Designing a minibinder against a Haloferax CBS domain-containing protein

The target is a CBS domain-containing protein from Haloferax: MHVAEIMTEEVATADAKDSLADCARTMLSEGAGSVVVVDGDRPIGIVTESDILRAGIEADEPLSALPVRANMSSPIKWVRPGLSTRVAAEKMREERVKKLVVVEDMEMVGIVTVTDIVFRLSDVAQDIGDVVGLREKWDSDRRFR

The starting binder is: SYMLDKLQRLAKDLDENGKYMSDDEIISKILSFLIDFIDFLGYDDEDGKPKNFEEIADSRGEIFSTLFDLFKKYL

The predicted pose of the binder on its target:
């Protein structure tokens, strides 16, 4: 099973010149738990909801005054869409990240998460239906989208 | 089952000792289990079907419930 089969193709993005307030607005409007930061078309970092909360607490300033570039995780951690889910999981472990940007031919084509891998394994194990409530709870939680 | 027992030992270790571990150590342990689980199932073989599915059939709900709980708490 390959990364391309489980990745999310619609990736929320922010410009490198944006503020954390812009990132937060994008997260809320798109229902996303993270935003990939781009410089032109090139992905350069990622901002999560936890990053915004941490920065807001530590800086004690409006989110509109906090630049994305100073508060993002960089460099990006990424994989090719043709690699296996096992390889993606190994890279997440090695890089200590829960998400990888999916890049093909220098173009961002998606994002893959630990949650995507676990859901796919659950589906292959003959979706027992009885984890439905847990999956619905995860689907509503922005941190796992 | 073997995988459920292994997962329950991990969950107990994190519950008892997690406060003495860095976030990186915790994440690494959880992802190491996930990789072992993928390998155990043979998920990435050519036909895309798990080879050892029967080993987890009776405990699959508890395995995935426990995995989701660990990911929610620590990831």
């Amino acid at each position: 099973m390959h990364v391309a089969e489980i990745m999310t193709e619609e990736v929320a993005t922010a410009d490198a010149k944006d503020s954390l307030a812009d990132c937060a607005r994008t997260m809320l409007s798109e229902g996303a738990g993270s935003v990939v930061v781009v410089d032109g078309d090139r992905p350069i970092g990622i901002v999560t909801e936890s990053d915004i909360l941490r920065a807001g607490i530590e800086a004690d300033e409006p989110l509109s005054a906090l630049p994305v570039r100073a508060n993002m995780s960089s460099p990006i951690k990424w994989v090719r869409p043709g690699l296996s889910t096992r390889v993606a999981a190994e890279k997440m472990r090695e890089e200590r990240v829960k998400k990888l940007v999916v890049v093909e031919d220098m173009e961002m084509v998606g994002i893959v998460t630990v949650t995507d891998i676990v859901f796919r394994l659950s589906d292959v194990a003959q979706d027992i239906g009885d984890v439905v409530g847990l999956r619905e709870k995860w689907d509503s939680d922005r941190r796992f989208r | 089952s073997y995988m459920l027992d292994k997962l329950q030992r991990l969950a107990k270790d994190l519950d008892e000792n997690g406060k003495y571990m860095s976030d990186d150590e915790i994440i690494s342990k959880i992802l190491s289990f996930l990789i072992d689980f993928i390998d155990f199932l043979g998920y990435d073989d050519e036909d895309g079907k798990p080879k050892n599915f029967e080993e987890i059939a009776d405990s699959r709900g508890e395995i995935f419930s426990t995995l989701f709980d660990l990911f929610k708490k620590y990831l």

All structures and mutation effects described here come from computation, not from experiment.

Problem. The mutation D39N turns an acid in the binder's second helix into an amide. How does this mutant compare with the starting design, our incumbent?

Solution. Predicted affinity is about the same, so the incumbent stays. Binder D39 forms a salt bridge with target R86, whereas the neutral asparagine only grazes that arginine. The charge pair apparently contributes little on balance.

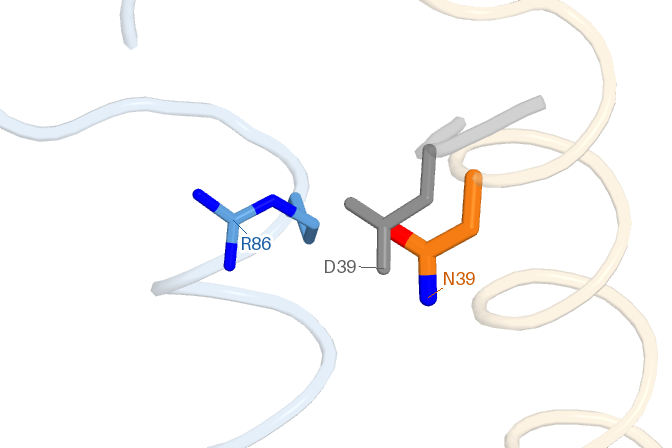
D39N beside target R86, with the old side chain in gray, the new one in orange and the target in blue. Only one of the repeated predictions is pictured each time, with dashes for its possible hydrogen bonds; some don't hold up in repeat predictions, and the text doesn't count them.

Problem. What follows from I27L, which shifts a side-chain branch in helix 2?

Solution. The mutant is a better predicted binder and becomes the incumbent. The isoleucine has no lasting contact with the target, but leucine rests against target R96, V97 and K98. Branching farther from the backbone probably helps it meet the nonpolar parts of these residues.

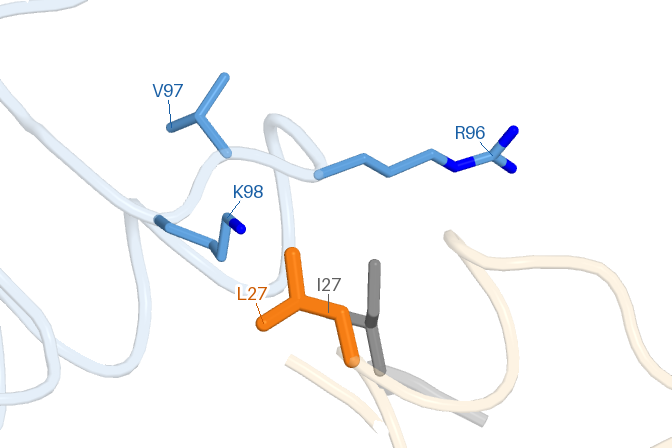
I27L with target R96, V97 and K98.

Problem. L31P/R60Y/F68Y puts a proline in helix 2 and two tyrosines in helix 4. How does it fare?

Solution. It is computed to be strongly unfavorable and is dropped. In the incumbent, L31 sits against target M92, R93 and V114, binder F68 meets target W138, and binder R60 skims the surface. The mutant cannot be placed reliably on the target. A helix-disrupting proline is a plausible culprit, but the three effects are not separated.

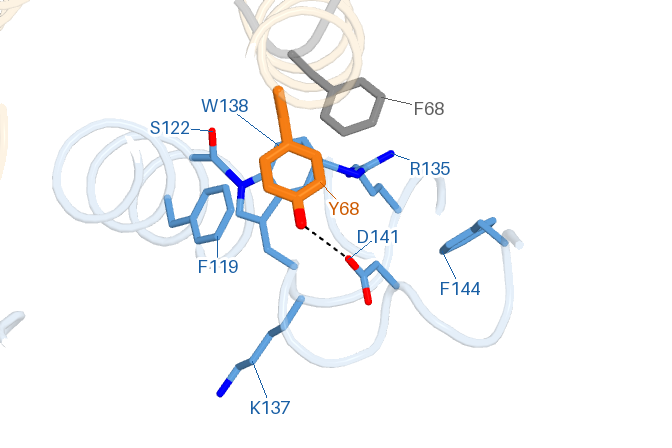
F68Y amid target residues including F119, K137 and W138.

Problem. Suppose helix 2 takes on a negative charge through L34E. What happens?

Solution. Predicted affinity is much lower, and leucine is retained. Both side chains lie against target V118, and the mutant even adds a hydrogen bond from binder R60 to the backbone of target A125. The likely cost is stripping water from a carboxylate to set it against a nonpolar valine.

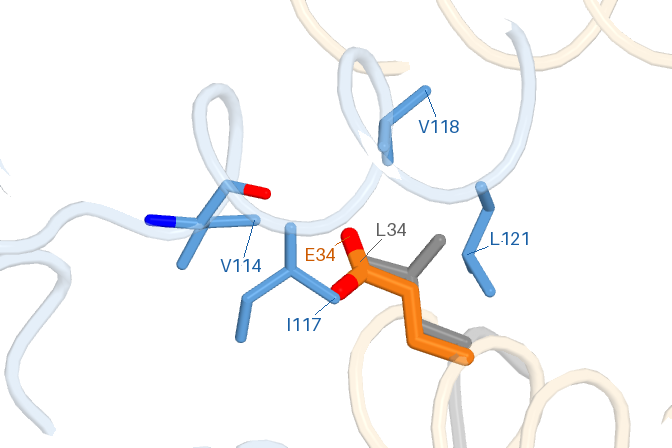
L34E near target V114, I117, V118 and L121.

Problem. F68M replaces a ring in helix 4 with a flexible chain. Does the prediction move?

Solution. The mutation is computed to be roughly neutral and is not adopted. The side chain trades target W138 for target F119, while binder L31 picks up target A89. One hydrophobic contact seems able to stand in for another here.

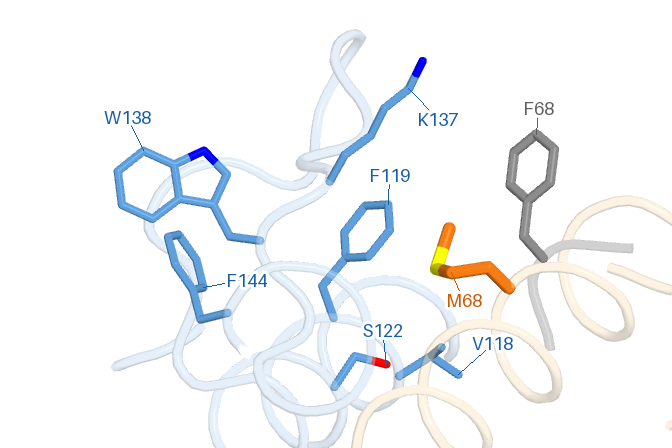
F68M with target V118, F119 and W138 among its surroundings.

Problem. How does the design respond to L31K, a lysine in helix 2?

Solution. By the model, this mutant is far less likely to bind, and it is discarded. Leucine nestles among target M92, R93 and V114, but with lysine no dependable complex emerges. This single mutation suggests that the largely nonpolar patch accommodates a positive charge poorly, especially beside an arginine.

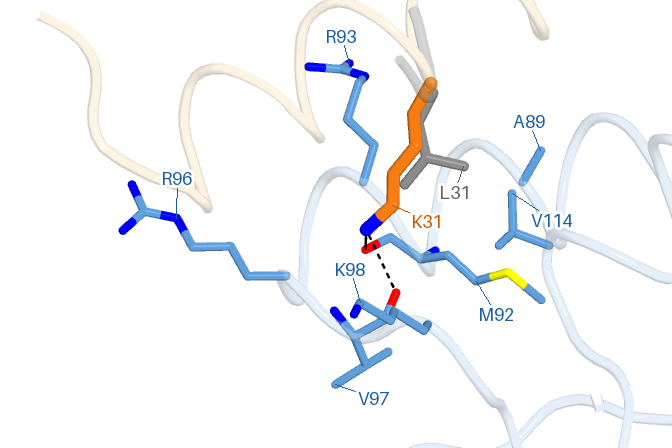
L31K among target residues including M92, R93 and V114.

Problem. L31Y/I38W/S65W brings large aromatics into helices 2 and 4. What is the result?

Solution. The mutant is a much poorer predicted binder, so the incumbent stands. Besides L31 and its patch, the mutations affect binder I38, which leans on target R86 and L121, and binder S65, which just reaches target L134. No trustworthy bound arrangement is found afterward. The rings may crowd the interface, though none can be blamed individually.

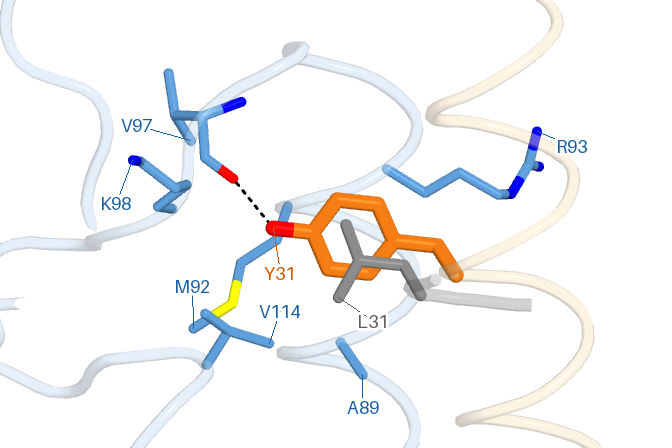
L31Y near target A89, M92, R93 and V114.

Problem. What does F68Y, which adds a hydroxyl to the helix 4 ring, do by itself?

Solution. It is predicted to be harmless but no improvement, and phenylalanine stays. Tyrosine keeps the contact with target W138 and adds target L134 and K137, while binder Y43 gains target L121. Extra contacts need not raise predicted affinity. The result also suggests that the trouble with L31P/R60Y/F68Y involves its other mutations.

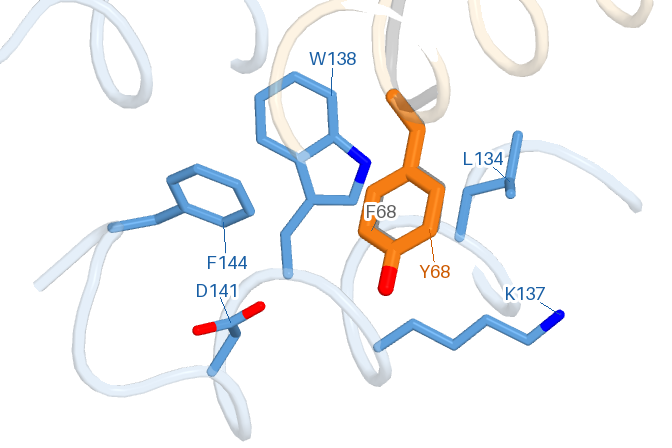
F68Y alongside target L134, K137 and W138.

Problem. D24Q/F53L/F68L neutralizes an acid in helix 2 and removes rings from helices 3 and 4. Where does it rank?

Solution. It is about level with the incumbent in predicted affinity and is not kept. Glutamine still touches target R96 but lacks the aspartate's salt bridge. Binder position 53 moves from target A125 to I128, and binder position 68 from target W138 to V118. These changes may each be small, or they may offset one another.

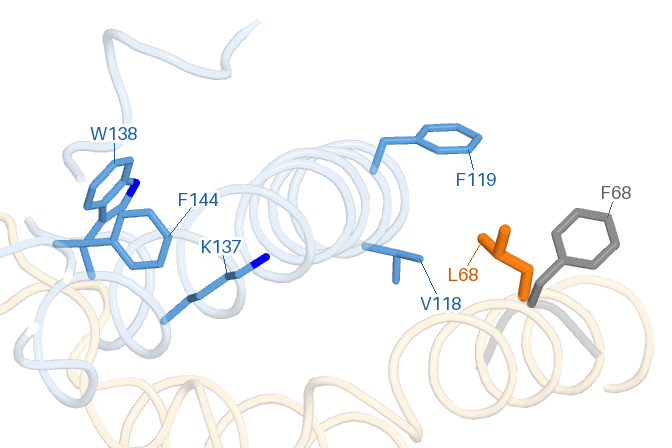
F68L with target V118, F119 and W138.

Problem. Does it matter if R60K exchanges one basic residue for another in helix 4?

Solution. Predicted binding is essentially unchanged, and arginine remains. It only brushes target A125, Q126 and D127, whereas lysine donates a hydrogen bond to the backbone of target A125. That bond may barely repay the cost of displacing water and ordering a flexible chain.

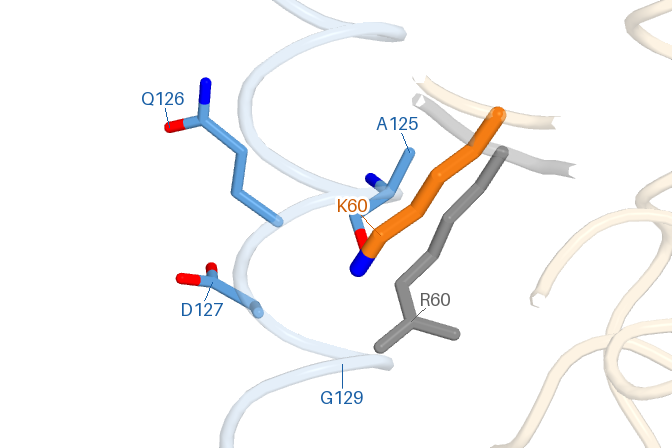
R60K beside target A125, Q126 and D127.

Problem. D24L/L41Y/L75G alters two sites in helix 2 and the binder's terminal residue. What is their joint effect?

Solution. The combination is predicted to be harmful and is set aside. Binder L24 stays against target R96 without the salt bridge, and binder Y41 loses leucine's light touch on target L121. Binder G75 keeps a backbone hydrogen bond to target K98 but gives up the packing there. These losses seem to outweigh a new contact of binder Y43 with target L121 and a salt bridge from binder K72 to target D141.

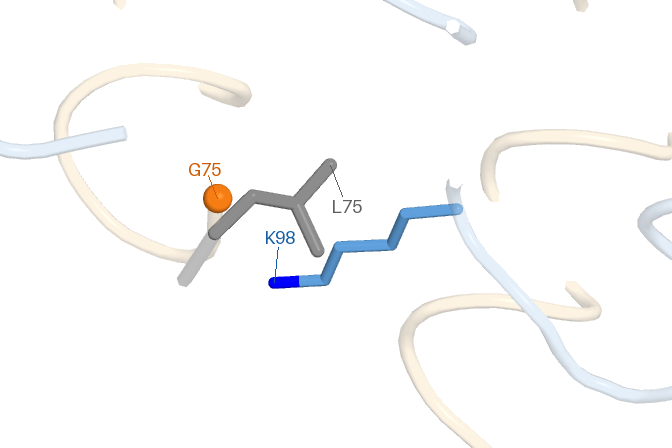
L75G next to target K98.

Problem. What comes of F53V, which shrinks a side chain in helix 3?

Solution. Predicted affinity is higher, making this the new incumbent. Valine contacts target A125 just as phenylalanine does, and binder R60 gains a hydrogen bond to that alanine's backbone. The smaller residue may let this region settle better, although R60K suggests that such a bond alone is not enough.

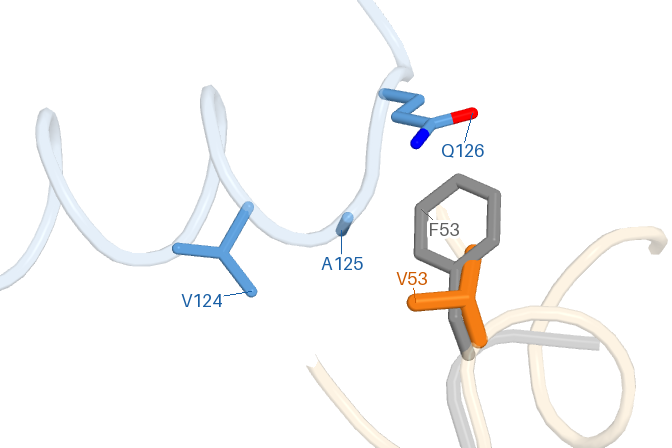
F53V with target V124, A125 and Q126.

Problem. D24L/Y43F/R60Y reduces polarity in helix 2, the following loop and helix 4. How does it compare?

Solution. It is a poorer predicted binder and is not carried forward. Binder position 24 touches target R96 either way. Binder position 43 keeps target M1 but trades target V124 for L121. Binder Y60 lies on target A125 and Q126, giving up arginine's hydrogen bond to the A125 backbone and its contact with target D127. Both mutants containing D24L have fallen behind, but neither isolates it.

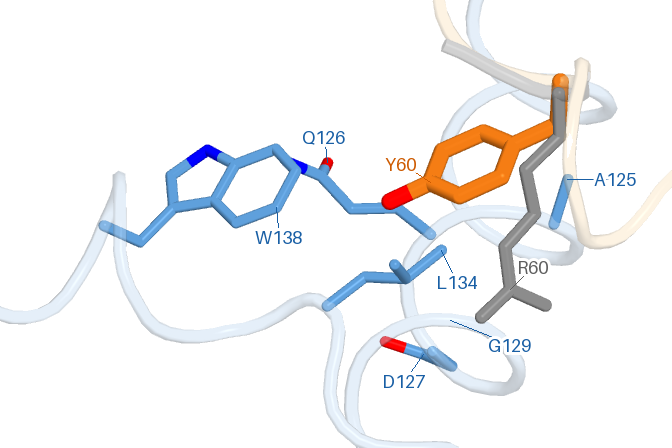
R60Y near target A125, Q126 and D127.

Problem. L34I/Y43V/F71I places beta-branched residues in helix 2, the following loop and helix 4. What would you expect?

Solution. The set is computed to be favorable, and all three mutations enter the incumbent. Binder I34 preserves the contact with target V118, and binder V43 adds target L121 to M1 and V124. Binder I71 keeps target F144 but lets go of V114, V118 and W138. Elsewhere, binder L41 gains target L121, and binder D44 meets target S84 and hydrogen bonds to the backbone of target M1. A better-seated loop could explain the gain, but no single mutation can be credited.

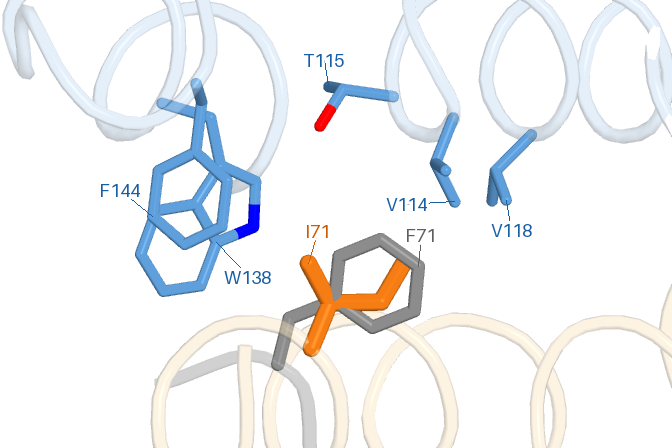
F71I with target V114, V118, W138 and F144.

Problem. How does F68D, an acid in place of a helix 4 ring, affect the design?

Solution. By the model, the mutant is about as likely to bind, and the incumbent holds. Phenylalanine touches target V118, F119 and W138, while aspartate finds no stable partner. Binder L41 also loses target V124, and binder R60 loses target D127 and a hydrogen bond to the backbone of target Q126. The contacts do not explain why this costs so little.

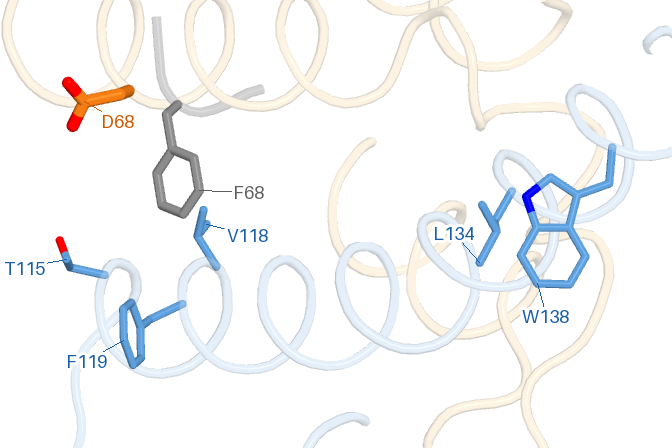
F68D near target V118, F119 and W138.

Problem. I34R/K72T/L75M adds a charge to helix 2, removes one from helix 4 and changes the terminal residue. What follows?

Solution. Predicted affinity drops steeply, and the mutant is rejected. In the incumbent, I34 covers target V118, binder K72 lies on target F144 near the like-charged K137, and the backbone of binder L75 bonds to target K98. The mutant has no convincing bound position. Given L34E, charge at position 34 is the leading suspect, although it is not isolated here.

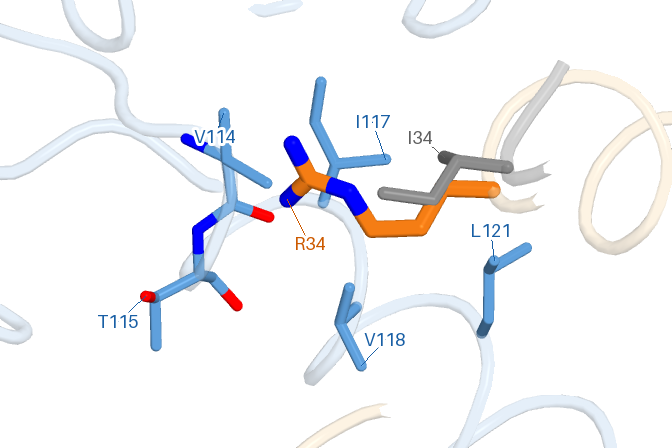
I34R laid onto the earlier design's pose, near target V114, I117, V118 and L121.

Problem. R60A/S65K/I71V shortens two side chains in helix 4 and lengthens another. How does it turn out?

Solution. The computed effect is negligible, leaving the incumbent in place. Alanine gives up arginine's hydrogen bonds to the backbone of target A125 and Q126. Binder K65 rests more fully on target L134 than serine does, and binder V71 adds target W138 to F144. Binder L41 loses target L121 and binder G61 loses its bond to target D127, but binder K72 is no longer close to target K137. Gains and losses may cancel.

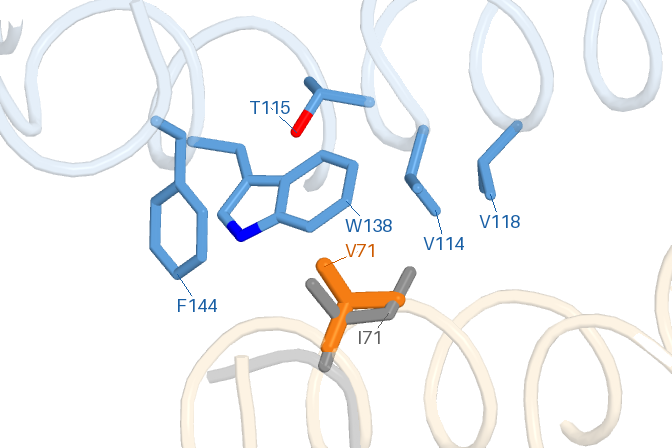
I71V with target V118, W138 and F144.

The best design overall carries I27L/L34I/Y43V/F53V/F71I and is a far better predicted binder than the start, with a confidently modelled interface. Its sequence is: SYMLDKLQRLAKDLDENGKYMSDDEILSKILSFIIDFIDFLGVDDEDGKPKNVEEIADSRGEIFSTLFDLIKKYL

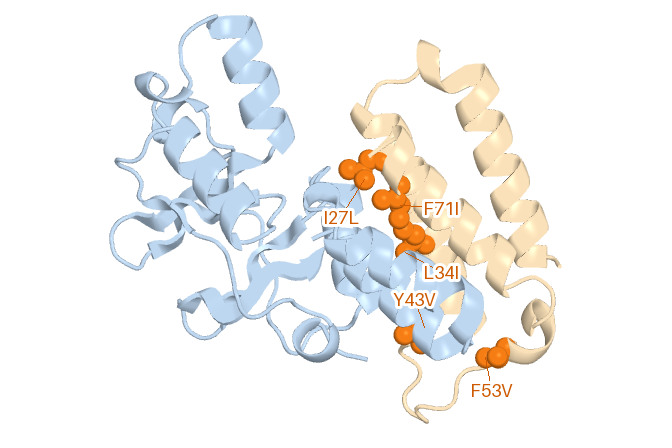
The whole final complex, with the target in pale blue, the binder in pale orange and the side chains that differ from the start as orange spheres.

Against this target, the predictions favor an aliphatic face on binder helix 2: leucine at 27 against target R96, V97 and K98, leucine at 31 against target M92, R93 and V114, and isoleucine or leucine at 34 against target V118. Binder I35, F37 and I38 extend that face, and binder F64 packs broadly from helix 4, though none of these is varied alone. Valine is preferred to phenylalanine at binder position 53, beside target A125, and binder V43 and I71 are favored as a set with I34.

The predictions are more permissive at binder position 68, which accepts aromatic, aliphatic and acidic residues. Lysine serves as well as arginine at binder position 60, and the salt bridge from binder D39 appears dispensable. What they most disfavor is charge at binder positions 31 and 34, along with combinations that put proline or bulky rings into the contact face of helix 2. Leucine at binder position 24 also warrants caution, though that evidence comes only from combined mutations.